Fitting a minibinder to a viral helicase domain

How does a small protein grip a surface where alanines offer little to hold and charged side chains lie close by? It has to cover nonpolar patches without stranding polar groups away from water or a partner. That is the problem at this site on the C-terminal helicase domain of replication protein 1a from Cowpea chlorotic mottle virus.

Target sequence: TETWRCPQDVISAVQTLKRGGNRTSKYLGWKSHSKVSRSISHKEIASPLQVTLSREKFYLTMTQADKAALVSRAKDFPELDKAWIEKHIKTVHEAQGVSVDHAVLVRLKSTKCDLFKTEEYCLVALTRHKITFEYLYVGMLSGDLIFRSIS

Starting binder, 88 residues: SSEEIRDLLEYMAEYIRNGEIKSALSLAEVAFDEISSSLSGSEAEEIKRLLEEAEKLISEGSDEAKKRATRILERILQMLLKKFEELQ

Predicted complex (target, then binder):
């Protein structure tokens, strides 16, 4: 039996992810050491303007363009200085090995993003947080493994 | 890549439309860096001059300076879009 350090609902999401987003999973005997049972939420947003940057949260994007859009937004918030921006806004690729309390995955690109169809990147995105994970997305993306794994 | 530049320009346009001119300027600088190797020297110098002027106006912060900065950012966006479309 495998034992995970991530929140309990992440175990189910990862099992779904590893089956290509299909919830017809058999019990795999995975369990979590975390006392956090429900950590995952998602919300459709209309534009980058609806992303509220909070100092305690860690922001993830799949693409450099989405990262640039968030970094640009952060410059309007004087409490979010350059050092904070560099540490808290990263692509999923850049965030490998990072562990944080609160993670927010942001997708501003609504078409043709192959990284949302790539198990390895989705797994990294889902497993950075210890307490909360939010998925904020603009429009429905065909083949979105994150959405299929958590919804 | 072509997809990333398109995304940057779309996000820049969104920020301009919503009056987020500081964010728009920051994103314009990123988009300019991505496309600058495809610009002629005169095009690149013009955009660089416009970016510097917009930055100064945004720093001044008056309503009139912000309106002028917005018009400059719209021109920068038009120039970058024109070059991007030519490259397609």
């Amino acid at each position: 039996t495998e034992t995970w350090r991530c929140p309990q609902d992440v175990i189910s999401a990862v099992q779904t992810l590893k089956r290509g987003g299909n919830r017809t999973s058999k019990y795999l005997g995975w369990k979590s050491h975390s006392k956090v049972s429900r950590s995952i939420s998602h919300k459709e947003i209309a534009s980058p303007l609806q992303v509220t940057l909070s100092r305690e949260k860690f922001y993830l994007t799949m693409t450099q363009a989405d990262k640039a859009a968030l970094v640009s937004r952060a410059k309007d918030f004087p409490e979010l200085d350059k050092a904070w921006i560099e540490k808290h806004i990263k692509t999923v690729h850049e965030a490998q090995g990072v562990s944080v309390d609160h993670a927010v995955l942001v997708r501003l690109k609504s078409t043709k993003c192959d990284l949302f169809k790539t198990e390895e990147y989705c797994l990294v995105a889902l497993t950075r947080h210890k307490i909360t994970f939010e998925y904020l997305y603009v429009g429905m993306l065909s083949g979105d493994l994150i959405f299929r794994s958590i919804s | 890549s072509s997809e990333e530049i398109r995304d940057l320009l779309e996000y820049m346009a969104e920020y301009i439309r919503n009056g987020e001119i500081k964010s728009a300027l920051s994103l314009a600088e990123v988009a300019f860096d991505e496309i600058s190797s495809s610009l002629s020297g005169s095009e690149a110098e013009e955009i660089k001059r416009l970016l510097e002027e917009a930055e100064k106006l945004i720093s001044e912060g008056s309503d009139e300076a912000k309106k002028r900065a917005t018009r400059i950012l719209e021109r920068i966006l038009q120039m970058l879009l024109k070059k991007f479309e030519e490259l397609q």

The binder's first helix lies against target Ala65, Ala69, Pro48 and Leu49 and reaches a loop carrying Leu108 and Lys109. Its second helix meets target Ala68, Ser72, Lys75 and Asp76. All structures and binding outcomes here are computational estimates, and none has been measured. Each variant is built from, and compared with, the best design so far, called the incumbent.

1. Q: With L8N+Y15F, would the binder hold the target more firmly? A: No, far less firmly, by prediction. Binder Leu8 rests on target Ala65, which the polar Asn8 only grazes. Phe15 keeps Tyr15's contacts with target Pro48 and Leu49, but loses Arg73 and the hydrogen bond to the Ala69 backbone. Binder Tyr11 also loses its hydrogen bond to target Asp66. The two mutations' effects cannot be separated here, and the starting design stays.

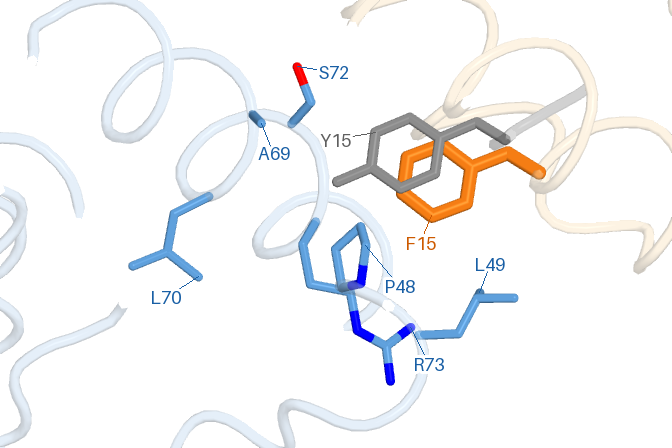
Y15F near target Pro48, Leu49, Ala69 and Arg73, with the old side chain gray, the new one orange and target residues blue. Throughout, dashed lines are the polar contacts of just the one model drawn; the text counts only contacts that most of the models share.

2. Q: Would S23A make this binder worse or better? A: Better, in the prediction. Binder Ser23 hydrogen-bonds to target Asp76 and the Ser72 backbone, whereas Ala23 simply sits against Ser72. A hydroxyl must shed water to form such bonds, so they may bring little net benefit in this setting. S23A is carried forward.

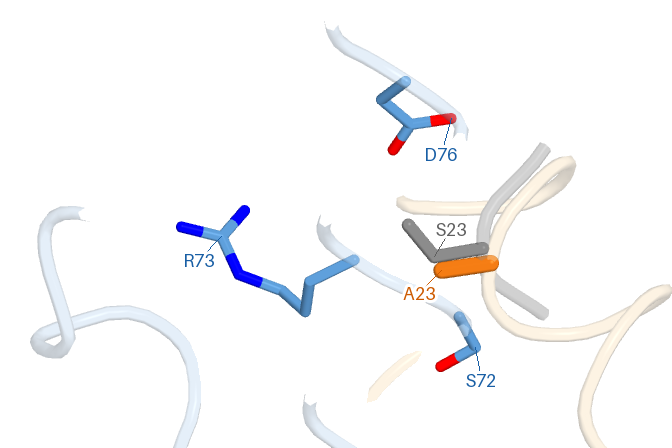
S23A beside target Ser72, Arg73 and Asp76.

3. Q: E4Y+E14I would impair recognition of the target. True? A: Not true; predicted recognition improves. Binder Glu4 touches target Gln64 and hydrogen-bonds to the Ala65 backbone, while Tyr4 lies against both residues. Binder Asp7 gains contact with that alanine too. Position 14 only skims target Pro48 before and after, so the new ring is the likelier contributor, though neither mutation is tested alone. Both join the incumbent.

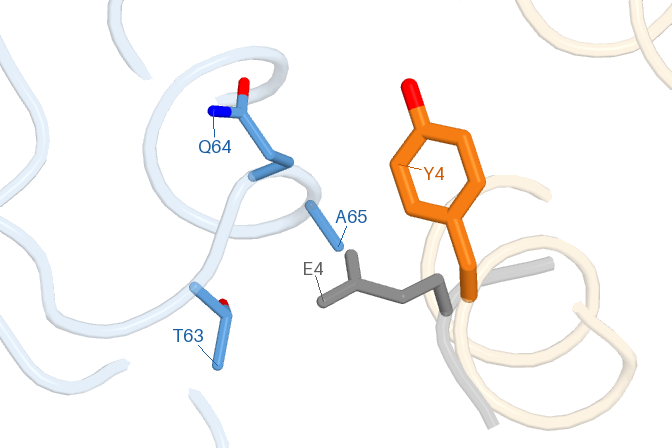
E4Y beside target Thr63, Gln64 and Ala65.

4. Q: Is binding impaired by Y11E+Y15E? A: Yes, predicted binding is severely impaired. Binder Tyr11 covers target Ala65, Ala69 and Leu108 and hydrogen-bonds to Asp66, while Tyr15 covers target Pro48, Leu49, Ala69 and Arg73. The variant cannot be placed reliably on the target. Two carboxylates are probably poor substitutes for rings on this largely nonpolar surface.

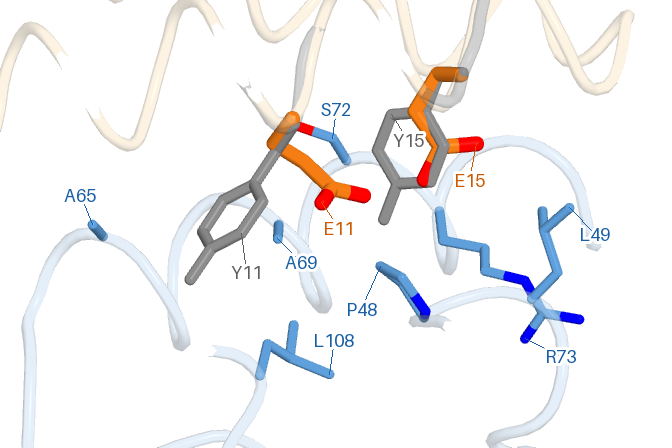
Y11E+Y15E laid onto the earlier design's pose, near target Pro48, Leu49, Ala65, Ala69 and Leu108.

5. Q: Would E20K+L27F give the binder a firmer hold? A: No, the computed hold is much weaker. Binder Glu20 touches target Leu49 near the like-charged Asp76, and binder Leu27 fits against target Ala68 and Ser72. No dependable bound arrangement emerges for the variant. Lysine might be repelled by target Arg73, or phenylalanine might be too bulky, but both explanations are inferences.

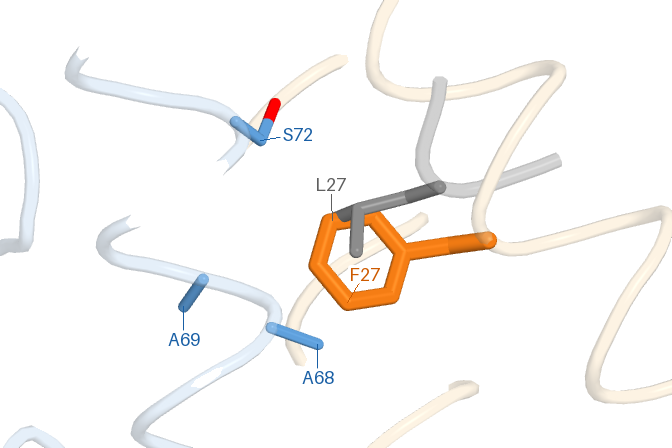
L27F beside target Ala68, Ala69 and Ser72.

6. Q: Hypothetically, is the binder worse or better with E3Q+Y11L? A: Far worse, as modelled. Gln3 lacks the charge behind Glu3's salt bridge to target Lys109. Leu11 has neither Tyr11's broad ring nor the hydroxyl that bonds to target Asp66. Either loss could matter, and the variant's placement is too uncertain to show new contacts.

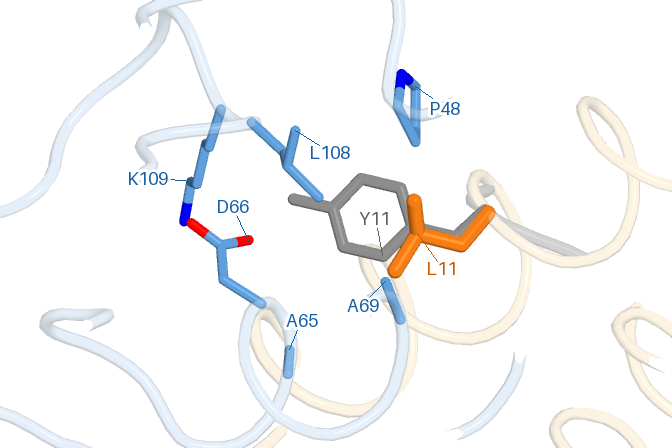
Y11L laid onto the earlier design's pose, near target Ala65, Asp66, Ala69 and Leu108.

7. Q: Is it true that L27I would impair recognition? A: No, predicted recognition stays about level. Binder Leu27 lies against target Ala68 and Ser72. Ile27 instead meets target Ala69 and makes a backbone hydrogen bond to Ser72. An aliphatic side chain of the same size seems an even trade, and the incumbent keeps leucine.

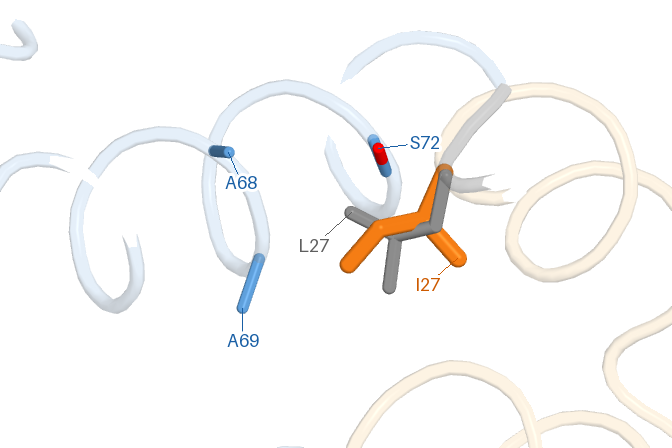
L27I beside target Ala68, Ala69 and Ser72.

8. Q: Does L27A impair binding? A: Yes, heavily, according to the prediction. Binder Ala27 makes a backbone hydrogen bond to target Ser72 but gives up leucine's packing against Ala68 and Ser72. Binder Lys22 also loses contact with target Asp76, although binder Ser26 gains contact with Lys75. In this incumbent, a methyl group appears too small to support the second helix against the target.

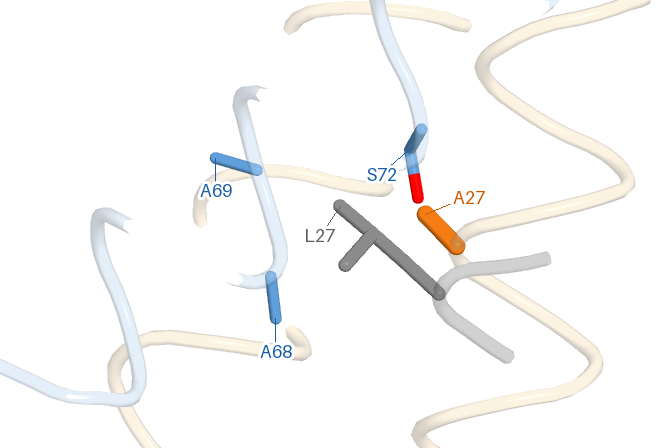
L27A beside target Ala68, Ala69 and Ser72.

9. Q: Given Y11F+L27Y, would the binder grip more tightly? A: No, its expected grip is far looser. Phe11 lacks the hydroxyl that binder Tyr11 offers target Asp66, and Tyr27 brings a large ring where leucine meets target Ala68 and Ser72. The modelling finds no trustworthy complex. A missing hydrogen bond, crowding or both could be responsible.

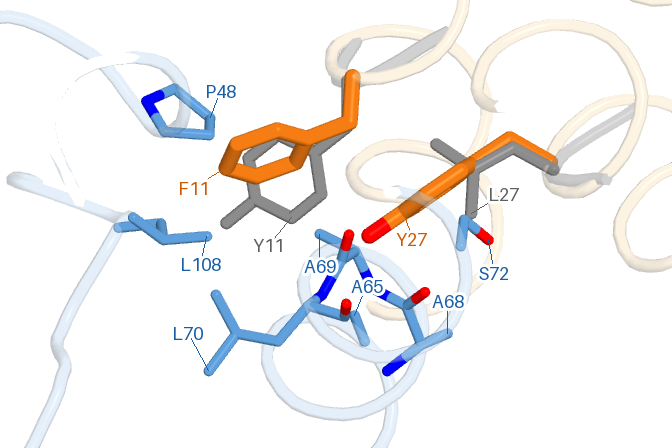
Y11F+L27Y laid onto the earlier design's pose, near target Ala65, Ala68, Ala69, Ser72 and Leu108.

10. Q: Would A65G in the binder make binding worse or better? A: Neither, by prediction. This alanine sits on the binder's fourth helix and is distinct from target Ala65. Neither it nor the glycine makes lasting contact with the target, which probably explains the indifference. The incumbent stays.

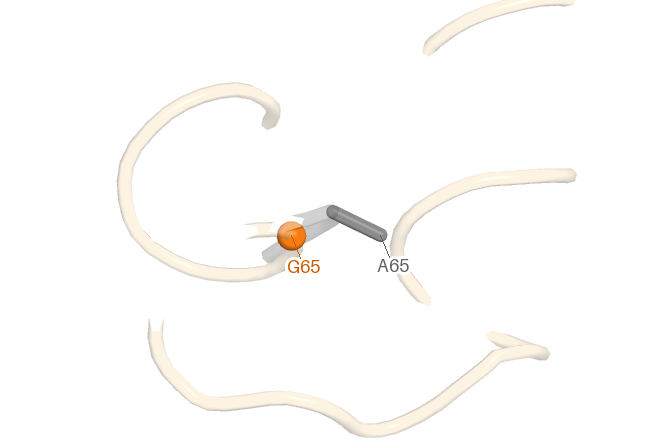
Binder mutation A65G, with no target residue close enough to be drawn.

11. Q: Y15F+N18G would impair recognition. True? A: Not true; computed recognition improves. Binder Phe15 still covers target Pro48, Leu49 and Ala69, though it loses tyrosine's hydrogen bond and its contact with Arg73. Gly18 largely gives up Asn18's contact with target Leu49. Meanwhile binder Ile14 settles against Leu49, and binder Glu20 forms a salt bridge with target Arg73. Neither mutation can take sole credit, and both are carried forward. Y15F also appears in the first variant, so L8N now looks the likelier cause of that loss, although the backgrounds differ.

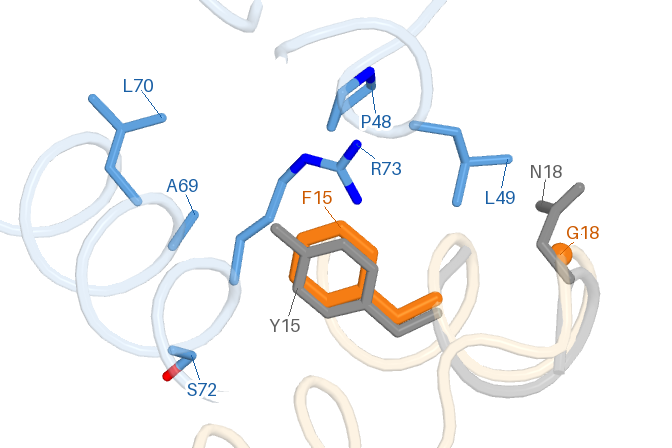
Y15F+N18G near target Pro48, Leu49, Ala69 and Arg73.

12. Q: Is binding impaired by A23S+M79L? A: No, predicted binding is preserved. Binder Ala23 now only brushes the target, and Ser23 restores a hydrogen bond to target Asp76. Position 79, on the binder's fourth helix, has no persistent target contact either way. Alanine's earlier advantage does not show in this combination, and the contacts do not say why. Neither mutation is kept.

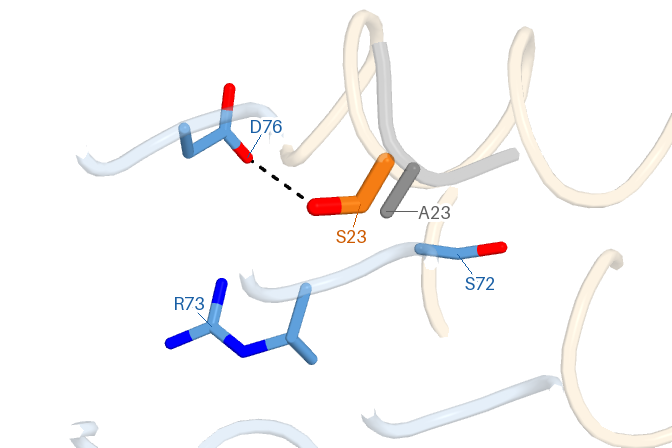
A23S beside target Ser72, Arg73 and Asp76.

13. Q: Would a binder carrying D7G+Y11R hold on more firmly? A: No, far less firmly, as computed. Gly7 removes Asp7's salt bridge to target Lys109 and may loosen the helix. Arg11 puts a flexible, charged chain where tyrosine spans target Pro48, Ala65, Asp66, Ala69 and Leu108. Both are plausible costs, but there is no reliable bound structure to check them against.

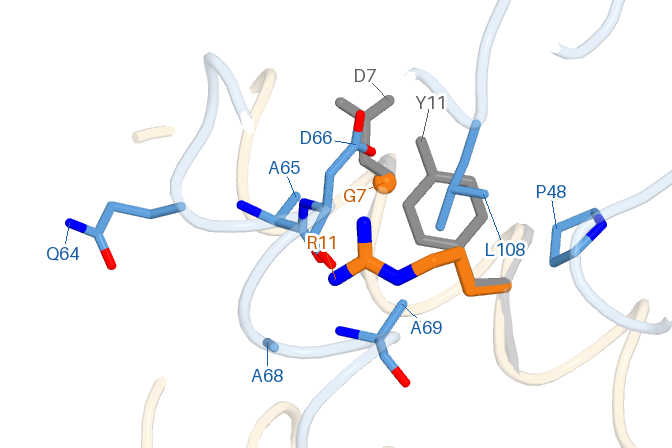
D7G+Y11R laid onto the earlier design's pose, near target Pro48, Ala65, Asp66, Ala69 and Leu108.

14. Q: Does F15R+E20D leave the binder worse or better? A: Much worse, in the prediction. Arg15 brings positive charge to phenylalanine's nonpolar patch of target Pro48, Leu49 and Ala69, close to Arg73. The shorter Asp20 may also miss Glu20's salt bridge to that arginine. These are inferences, since the variant's position on the target is unresolved.

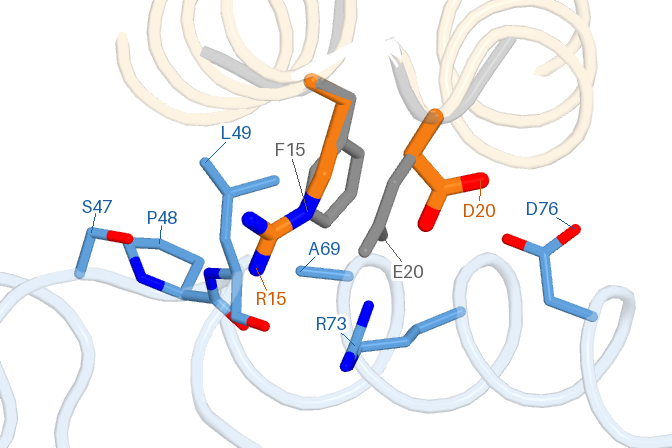
F15R+E20D laid onto the earlier design's pose, near target Pro48, Leu49, Arg73 and Asp76.

15. Q: Is it true that A23F+S26L would impair recognition? A: True, predicted recognition falls sharply. Binder Phe23 presses against target Ser72, Arg73 and Asp76, which alanine hardly reaches. Leu26 still touches target Ser72 and Lys75 but lacks Ser26's hydrogen bond to Ser72, and binder Glu20 loses its salt bridge to Arg73. A new bridge from binder Glu10 to target Lys109 does not make up the difference. Covering polar groups with large hydrophobic ones probably costs more than the packing returns.

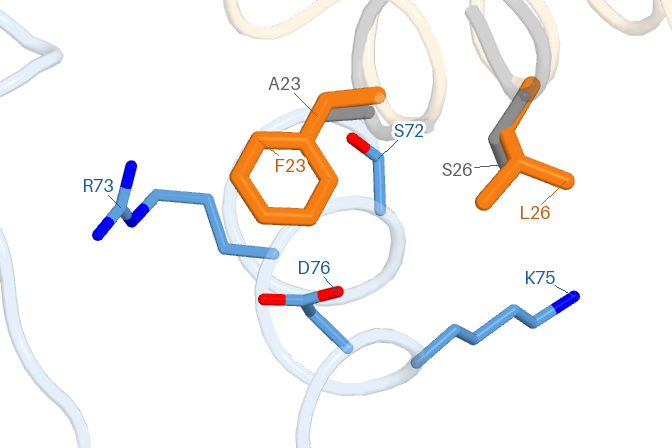
A23F+S26L beside target Ser72, Arg73, Lys75 and Asp76.

16. Q: Does binding suffer with E20N? A: No, modelled binding is preserved. Binder Asn20 keeps the contact with target Leu49 and loses the salt bridge to Arg73, but replaces an uneasy proximity to Asp76 with a hydrogen bond. The loss and gain may roughly cancel. The incumbent keeps Glu20.

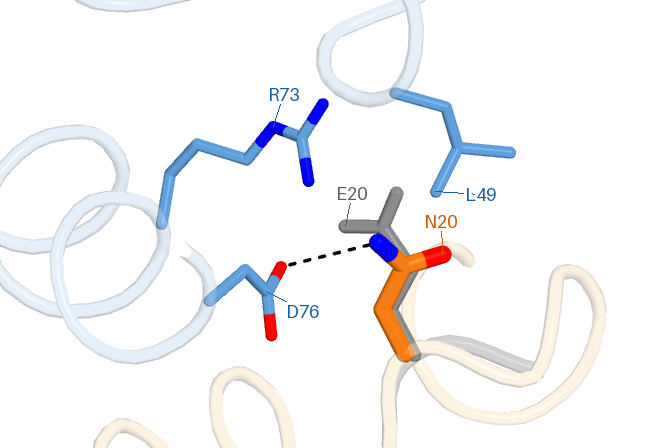
E20N beside target Leu49, Arg73 and Asp76.

17. Q: With F15I, would the hold be firmer? A: No, it is predicted to be less firm. Binder Phe15 lies across target Pro48, Leu49 and Ala69, whereas Ile15 only grazes Leu49 and Ser72. Binder Ser26 also loses its hydrogen bond to target Ser72. Being hydrophobic is apparently not enough here without the ring's reach, so Phe15 stays.

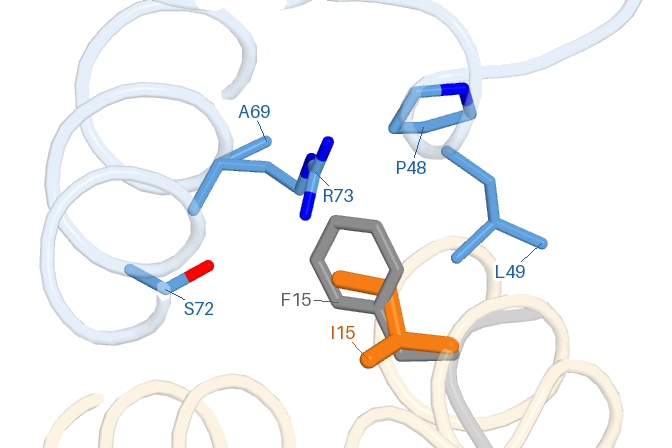
F15I near target Pro48, Leu49, Ala69 and Ser72.

18. Q: Hypothetically, would A23S+L27A make binding worse or better? A: Neither, by prediction. Binder Ala27 again loses leucine's packing and makes a backbone hydrogen bond to target Ser72. Ser23, unlike alanine, hydrogen-bonds to target Asp76 and the backbones of Ser72 and Arg73. These bonds may offset the large loss seen with L27A alone, though the incumbent has also changed since then. Neither mutation is kept.

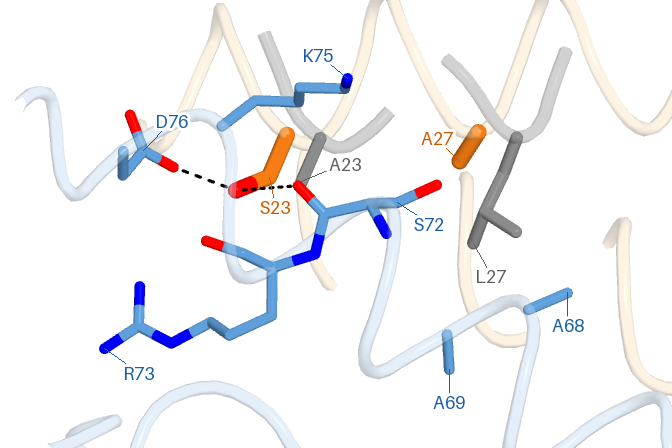
A23S+L27A near target Ala68, Ser72, Arg73 and Asp76.

The best design overall is variant 11, which carries E4Y+E14I+Y15F+N18G+S23A. It is predicted to bind far better than the start, and its interface is modelled with confidence.

Final sequence: SSEYIRDLLEYMAIFIRGGEIKAALSLAEVAFDEISSSLSGSEAEEIKRLLEEAEKLISEGSDEAKKRATRILERILQMLLKKFEELQ

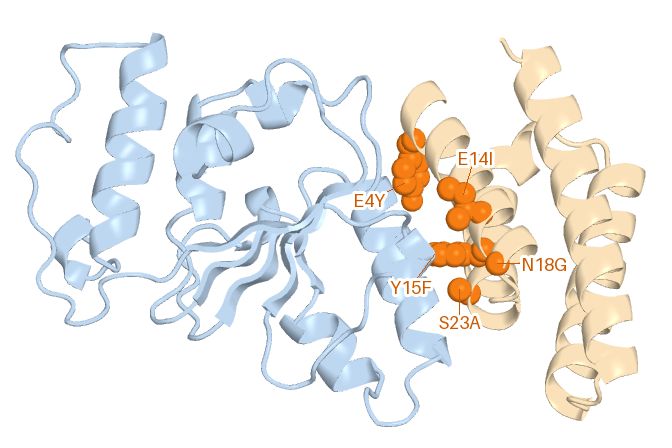
The whole final complex, with the target pale blue, the binder pale orange and side chains that differ from the start as orange spheres.

The predictions favor a row of aromatic side chains along the binder's first helix. Tyr4 lies on target Gln64 and Ala65. Tyr11 covers the surface around target Ala65, Ala69 and Leu108 while hydrogen-bonding to Asp66, and every variant replacing it fares far worse, though each has a second mutation. Position 15 suits a ring over target Pro48 and Leu49, with no need for a hydroxyl. Binder Leu8 and Ile14 add nonpolar contact, while Glu3 and Asp7 pair with target Lys109.

Beyond that helix, the predictions favor more modest side chains: glutamate or asparagine at binder position 20, alanine or serine at 23, serine at 26, and leucine or isoleucine at 27. Alanine at 27 is tolerated only in the variant that also has Ser23. The changes to avoid, judged from paired mutations, are charge at 11 or 15, rings at 27, and bulky hydrophobic groups at 23 and 26, where the target turns polar.